Substitutions in a nanobody against a DUF1127 protein

The target is a DUF1127 domain-containing protein from Rhodobacterales, possibly a single domain of it, with this sequence: MATVASTSYTAISFADRIRAAYADFKAARDLRAKYVETVRELESLDNRELTDLGISRYDIRGIAQKHVYGT

The binder is a nanobody (VHH), which starts as: EVQLVESGGGVVQPGRSLRLSCAASGFSIDSYTMHWVRQAPGKGLEWIGNIAILGITKYNPSLKSLVTISRDDSTNTLYLQMNSLRAEDTAIYYCARGRRGASGNDIGGFDYWGKGTLVTVSS

Computed backbone of the complex, before any changes:
């Protein structure tokens, strides 16, 4: 029995492949923009606000990455 | 298609509280900074505050003690709680979505707006 993947790929046109690659690119770009937005929002907090949240400025990028990318 | 629909406006007596809702569709509300803005009769737009992606809120300093912004991600709904209402709080209240990658209170940078809900504070 052929693999499901090989059967699926015989039906996909070149235009469909380009459309899928563009969708993947847009999704990655959106995640990156969301990450940048999240970093900027945390960076906009003053030291008192960060202390109230229990966040160090050195943790901001790690926090944003875990939130946006799920690691 | 992105849509924002405000509700909960109406006539309310001075000193009372009111909670406005903004139902969002076409996007996940926790993926953008969401804003509340109001316009009193004959006045310009006044930024009330926002709630950012992580749930951090910021408020117009002149309104900070009177309002609370929250959201419910499971119903994709933004809320504005207003307390101790006065006649000067009479306005059309709008919810709006901030642009991707932007921050702050620049009203000209909001990409989608609701139609607004009228709040009238009157005895």
């Amino acid at each position: 029995m052929a693999t499901v993947a090989s059967t699926s790929y015989t039906a996909i046109s070149f235009a469909d492949r380009i459309r899928a690659a563009y969708a993947d690119f847009k999704a990655a770009r959106d995640l990156r923009a969301k990450y940048v937005e999240t970093v900027r929002e945390l960076e906009s907090l003053d030291n008192r606000e960060l202390t109230d949240l229990g966040i160090s400025r050195y943790d901001i990028r790690g926090i944003a990455q875990k939130h946006v990318y799920g690691t | 298609e992105v849509q924002l629909v405000e509700s909960g406006g109406g006539v309310v007596q001075p000193g009372r509280s009111l909670r406005l809702s903004c139902a969002a569709s076409g996007f996940s509300i926790d993926s953008y900074t969401m804003h509340w803005v109001r316009q009193a009769p004959g006045k310009g737009l006044e930024w009330i505050g926002n709630i950012a992606i992580l749930g951090i809120t910021k408020y117009n300093p002149s309104l900070k003690s009177l309002v609370t912004i929250s959201r419910d991600d499971s119903t994709n709904t933004l809320y504005l709680q207003m307390n101790s209402l006065r006649a000067e709080d009479t306005a059309i209240y709008y919810c709006a979505r901030g642009r991707r990658g932007a921050s702050g209170n620049d009203i000209g940078g909001f990409d989608y707006w609701g139609k607004g809900t009228l709040v009238t504070v009157s005895s």

The site on the target is mostly helical. It combines charged residues (Lys34, Glu37, Arg40, Glu41, Glu49) with nonpolar ones (Ala33, Leu42, Leu53, Ile63 and, in a loop, Leu45), along with Thr38 and His67. Numbering runs sequentially along each chain and follows no antibody scheme.

Every structure here is computed, and every outcome is inferred from those structures, with nothing measured. Each variant is made from the best design so far, the incumbent, and compared with it.

What does p.Arg100Tyr do in the binder's CDR3 loop? It is predicted to be beneficial, and the variant becomes the incumbent. Arg100 lies against the target's Ala33 and Lys34 and forms a salt bridge with Glu37. Tyrosine gives up the bridge and rests against all three. Its ring may fit this stretch of helix better, while also removing a positive charge from beside Lys34.

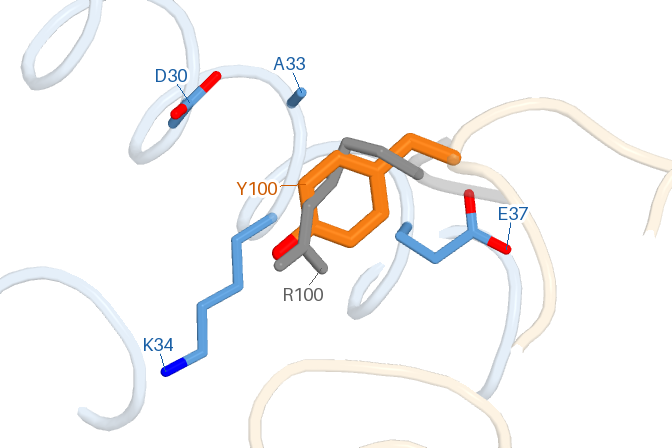
Close-up of p.Arg100Tyr, with the old side chain in gray, the new one in orange, and target Asp30, Ala33, Lys34 and Glu37 in blue. Throughout, dashed lines are the polar contacts of just the one model drawn; only those that persist from model to model count as bonds in the text.

How does p.Ile56Val fare in CDR2? The substitution is predicted to be neutral, so the incumbent stays. Both residues make a backbone hydrogen bond to the target's Glu41 and touch Glu41 and Leu45, which suggests that isoleucine's extra carbon contributes little.

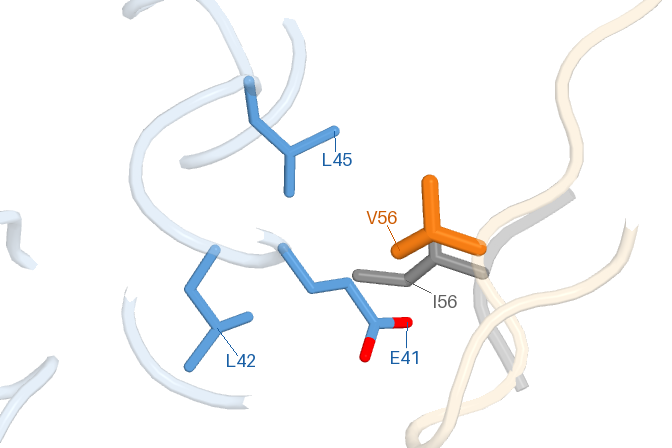
The p.Ile56Val substitution beside target Glu41, Leu42 and Leu45.

What about p.Ile56Trp at the same position? Computed binding goes up, and Trp56 is carried forward with Tyr100. The backbone hydrogen bond is lost, but tryptophan reaches the target's Leu42 and Leu53 as well as Glu41 and Leu45. Covering these leucines with a broad ring plausibly explains the gain.

Other contacts shift too. The target's Lys34 gains a salt bridge with binder Asp30, while losing its hydrogen bond to Ser31 and its contact with Ile53. Against the target's Glu41, binder Ile53 takes over the packing from Ala52.

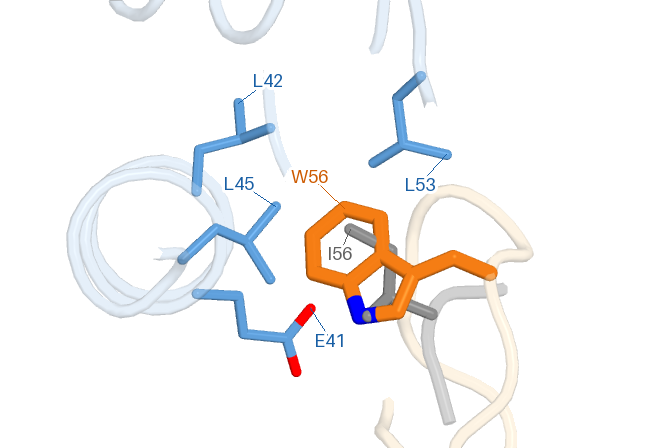
View of p.Ile56Trp with target Glu41, Leu42, Leu45 and Leu53.

What follows from p.Trp56Phe? It is predicted to be harmful, and tryptophan stays. Phenylalanine touches the target's Glu41, Leu45 and Leu53 and recovers the backbone hydrogen bond, but misses Leu42. The surrounding shifts that came with tryptophan reverse, and binder Thr33 loses a hydrogen bond to Glu41. Either the missing leucine contact or these wider changes could account for the decline.

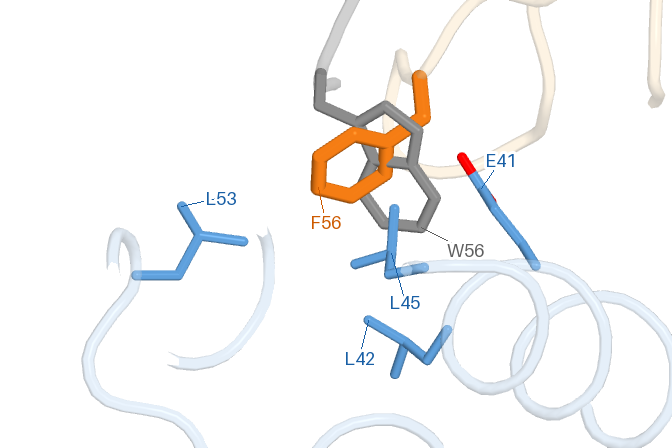
The p.Trp56Phe substitution among target Glu41, Leu42, Leu45 and Leu53.

How does the design respond to p.Leu54Ala in CDR2? Computed binding goes down sharply, so the variant is dropped. Leu54 nestles against the target's Thr38, Leu42 and His67, whereas alanine only grazes Thr38, Glu41 and His67. Binder Ile53 regains contact with target Lys34, but that apparently cannot make up for the space a methyl group leaves unfilled.

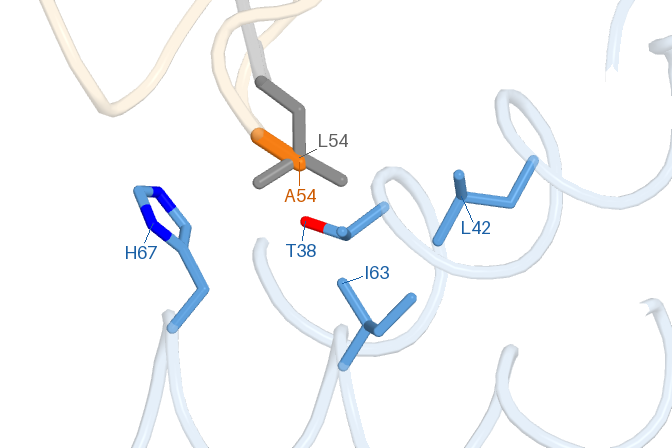
Close-up of p.Leu54Ala with target Thr38, Leu42, Ile63 and His67.

What happens with p.Tyr100Pro in CDR3? This is predicted to be strongly deleterious, and tyrosine remains. Where Tyr100 lies along the target's Ala33, Lys34 and Glu37, the proline variant cannot be placed reliably on the target. Proline removes the aromatic surface and restricts the backbone, and either might unsettle the loop.

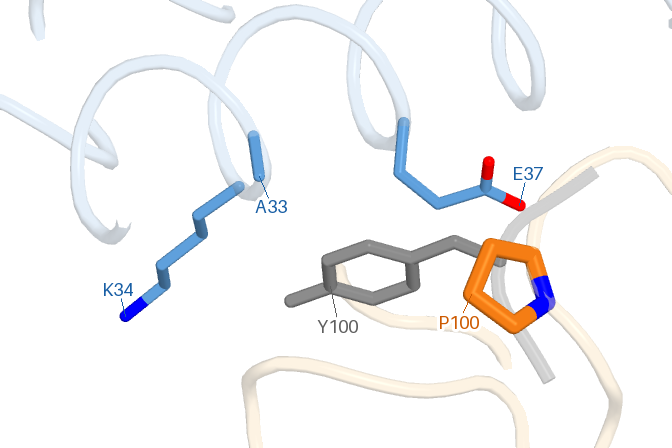
The p.Tyr100Pro substitution near target Ala33, Lys34 and Glu37.

What is the effect of p.Ala52Thr in CDR2? Computed binding goes far down, and alanine is kept. Ala52 only brushes the target's Glu41, yet the threonine variant has no dependable docked arrangement. So faint a contact does not explain the loss, though there may be too little room for a branched side chain.

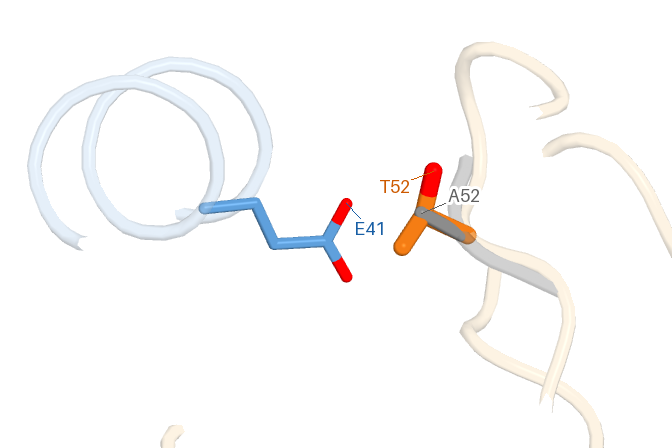
The p.Ala52Thr variant laid onto the incumbent's pose, with target Glu41.

And p.Ala52His? It too is predicted to be very harmful and is discarded. Alanine's light touch on target Glu41 gives way to a complex too uncertain to interpret. Two chemically different replacements, both larger than alanine, point toward a size limit here.

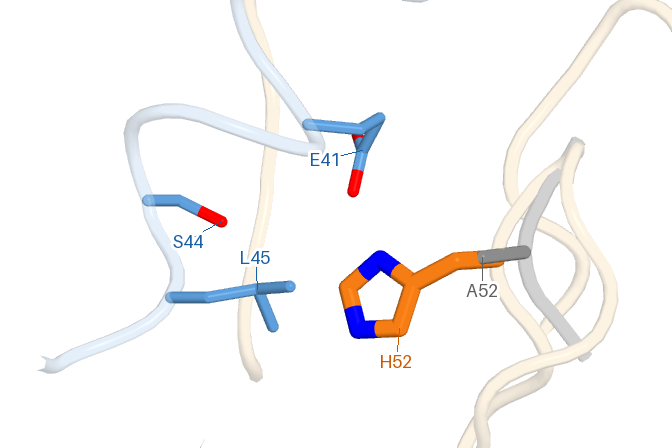
View of p.Ala52His with target Glu41, Ser44 and Leu45.

Where does p.Gly101His in CDR3 lead? Computed binding goes down steeply, leaving the incumbent in place. Gly101 makes a backbone hydrogen bond to the target's Glu37, while the histidine variant's placement is unresolved. Glycine may allow a close approach or a backbone turn that a bulky residue hinders.

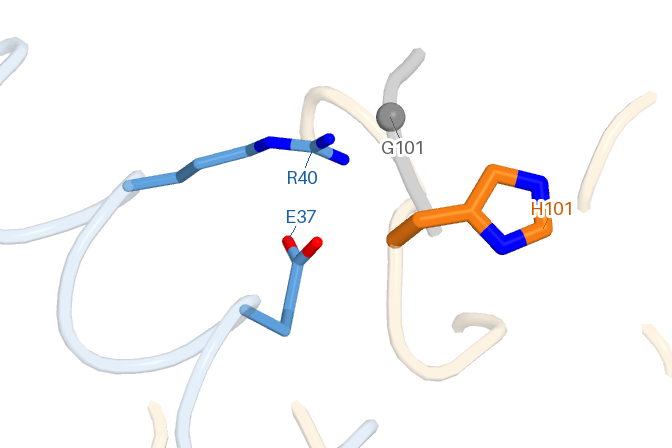
The p.Gly101His substitution beside target Glu37 and Arg40.

How does p.Tyr100Trp compare with the incumbent? It is predicted to be highly deleterious and is not retained. Tryptophan touches the same target residues as tyrosine, Ala33, Lys34 and Glu37, so the contacts do not explain the result. The larger ring may simply fit less well, and being aromatic appears insufficient at this position.

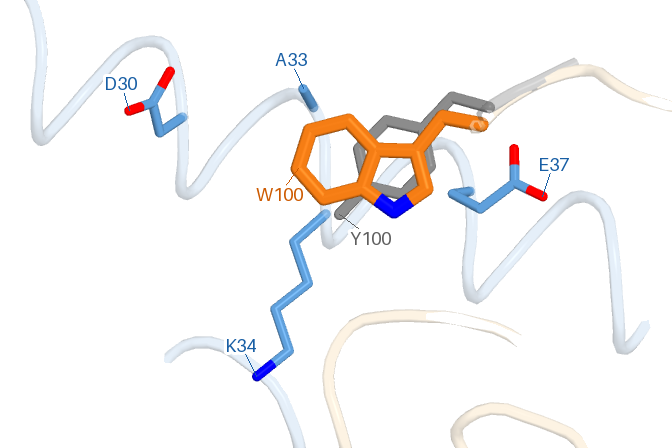
Close-up of p.Tyr100Trp with target Asp30, Ala33, Lys34 and Glu37.

What does p.Tyr100Thr bring? Computed binding goes down by a wide margin, and Tyr100 stays. No trustworthy model of the complex emerges, so the new contacts are unknown. Threonine is probably too short to reproduce tyrosine's coverage of target Ala33, Lys34 and Glu37.

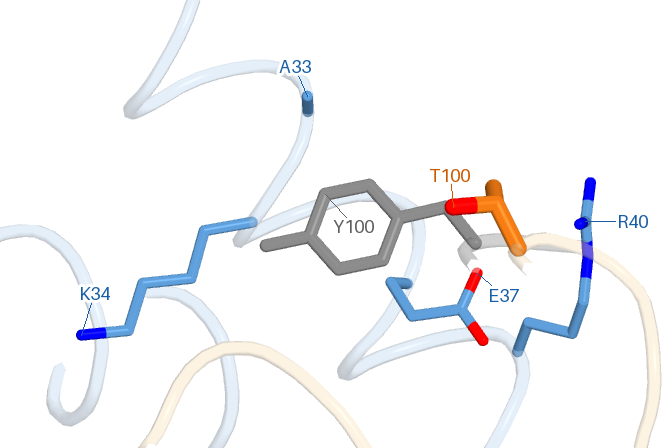
The p.Tyr100Thr substitution near target Ala33, Lys34, Glu37 and Arg40.

How does p.Ser31Leu play out in CDR1? The change is predicted to be severely harmful, so serine is kept. Ser31 sits against the target's Lys34, but with leucine the binder's position becomes uncertain. A larger, nonpolar side chain might crowd that lysine or disturb its salt bridge with binder Asp30.

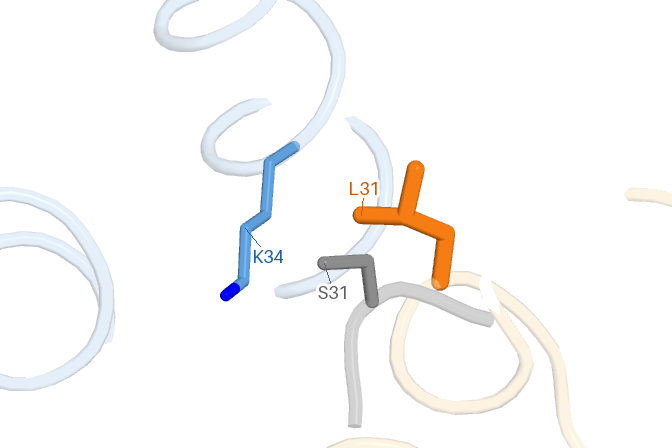
View of p.Ser31Leu with target Lys34.

What comes of p.Trp56Tyr in CDR2? It is predicted to be harmless but offers no clear gain, so Trp56 stays. Tyrosine loses the packing against target Glu41 and keeps Leu42, Leu45 and Leu53. Meanwhile binder Ile53 picks up target Lys34, and binder Leu54 reaches target Ile63. Tyrosine and tryptophan both meet Leu42 where phenylalanine does not, suggesting that spanning the whole leucine patch matters.

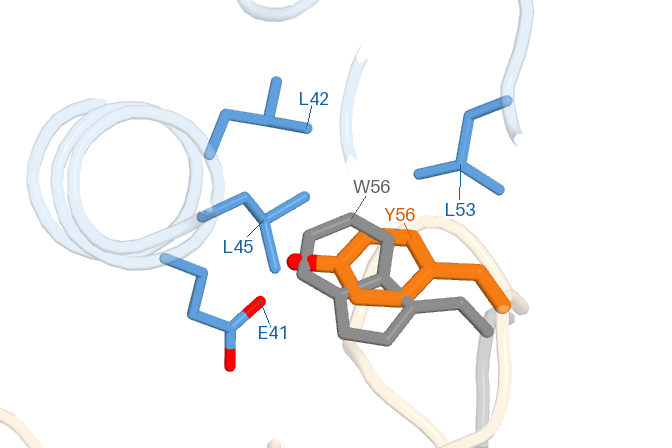
The p.Trp56Tyr substitution among target Glu41, Leu42, Leu45 and Leu53.

What is the result of p.Ile53Val in CDR2? Computed binding goes down a great deal, and isoleucine remains. Valine preserves both the packing and the backbone hydrogen bond with target Glu41, but no longer touches Glu37. The shortening that makes little difference at position 56 seems here to remove useful packing, perhaps against the nonpolar stem of that glutamate.

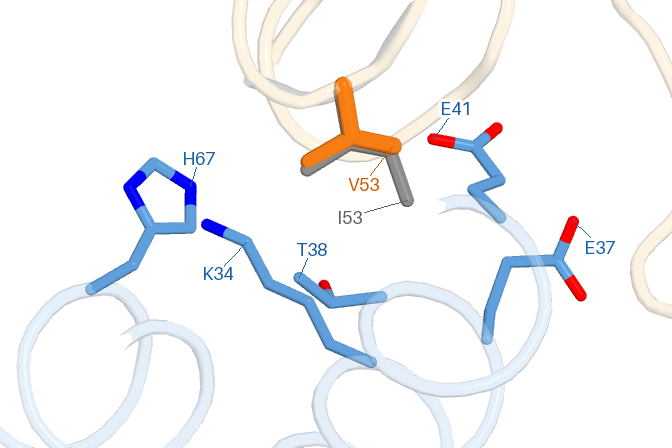
Close-up of p.Ile53Val with target Lys34, Glu37, Thr38, Glu41 and His67.

How does p.Leu54His fare next door? It is predicted to be strongly deleterious and is set aside. Leucine's contacts with target Thr38, Leu42 and His67 have no reliable counterpart, because this variant's docking is in doubt. Taken with the alanine result, this suggests that the position needs both bulk and aliphatic character.

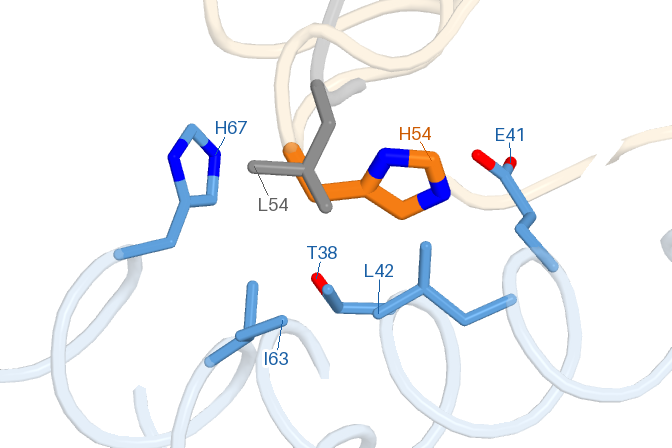
The p.Leu54His substitution with target Thr38, Glu41, Leu42, Ile63 and His67.

What does p.Arg99Gln do in CDR3? Computed binding stays about level, and the incumbent keeps Arg99. Arginine and glutamine each just skim the target's Glu37, so the positive charge appears to add little.

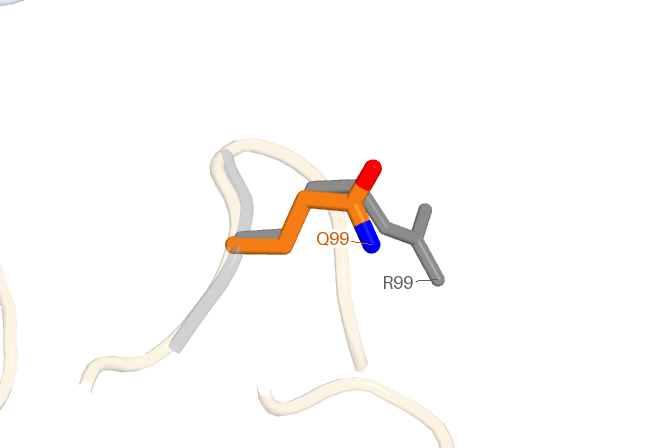
Close-up of p.Arg99Gln, with no target residue near enough to be drawn.

The best design overall carries p.Ile56Trp/p.Arg100Tyr. Its predicted binding is far better than the starting design's, although confidence in the modelled interface is only moderate. Its sequence is: EVQLVESGGGVVQPGRSLRLSCAASGFSIDSYTMHWVRQAPGKGLEWIGNIAILGWTKYNPSLKSLVTISRDDSTNTLYLQMNSLRAEDTAIYYCARGRYGASGNDIGGFDYWGKGTLVTVSS

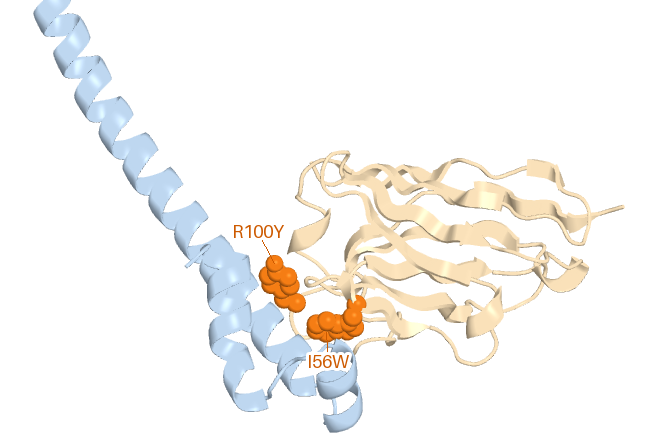
The whole final complex, with the target in pale blue, the binder in pale orange, and the side chains changed by p.Ile56Trp/p.Arg100Tyr as orange spheres.

What, then, does this target want from a binder? The predictions favor a hydrophobic CDR2, with Ile53 against the target's Glu37 and Glu41, Leu54 against its Thr38, Leu42 and His67, and tryptophan or tyrosine at position 56 across its Leu42, Leu45 and Leu53. In CDR3 they favor tyrosine at position 100, lying along target Ala33, Lys34 and Glu37.

Polar contacts complete the modelled interface. Binder Asp30 and Lys58 form salt bridges with target Lys34 and Glu49, binder Thr33 hydrogen-bonds to Glu41, and binder Gly101 and Ala102 make backbone hydrogen bonds to Glu37 and Arg40. Of these binder residues, only Gly101 is tested by substitution.

The predictions tolerate glutamine at binder position 99. They argue against enlarging Ser31, Ala52 or Gly101, shortening Ile53 or Leu54, placing histidine at 54 or phenylalanine at 56, and exchanging Tyr100 for proline, threonine or tryptophan.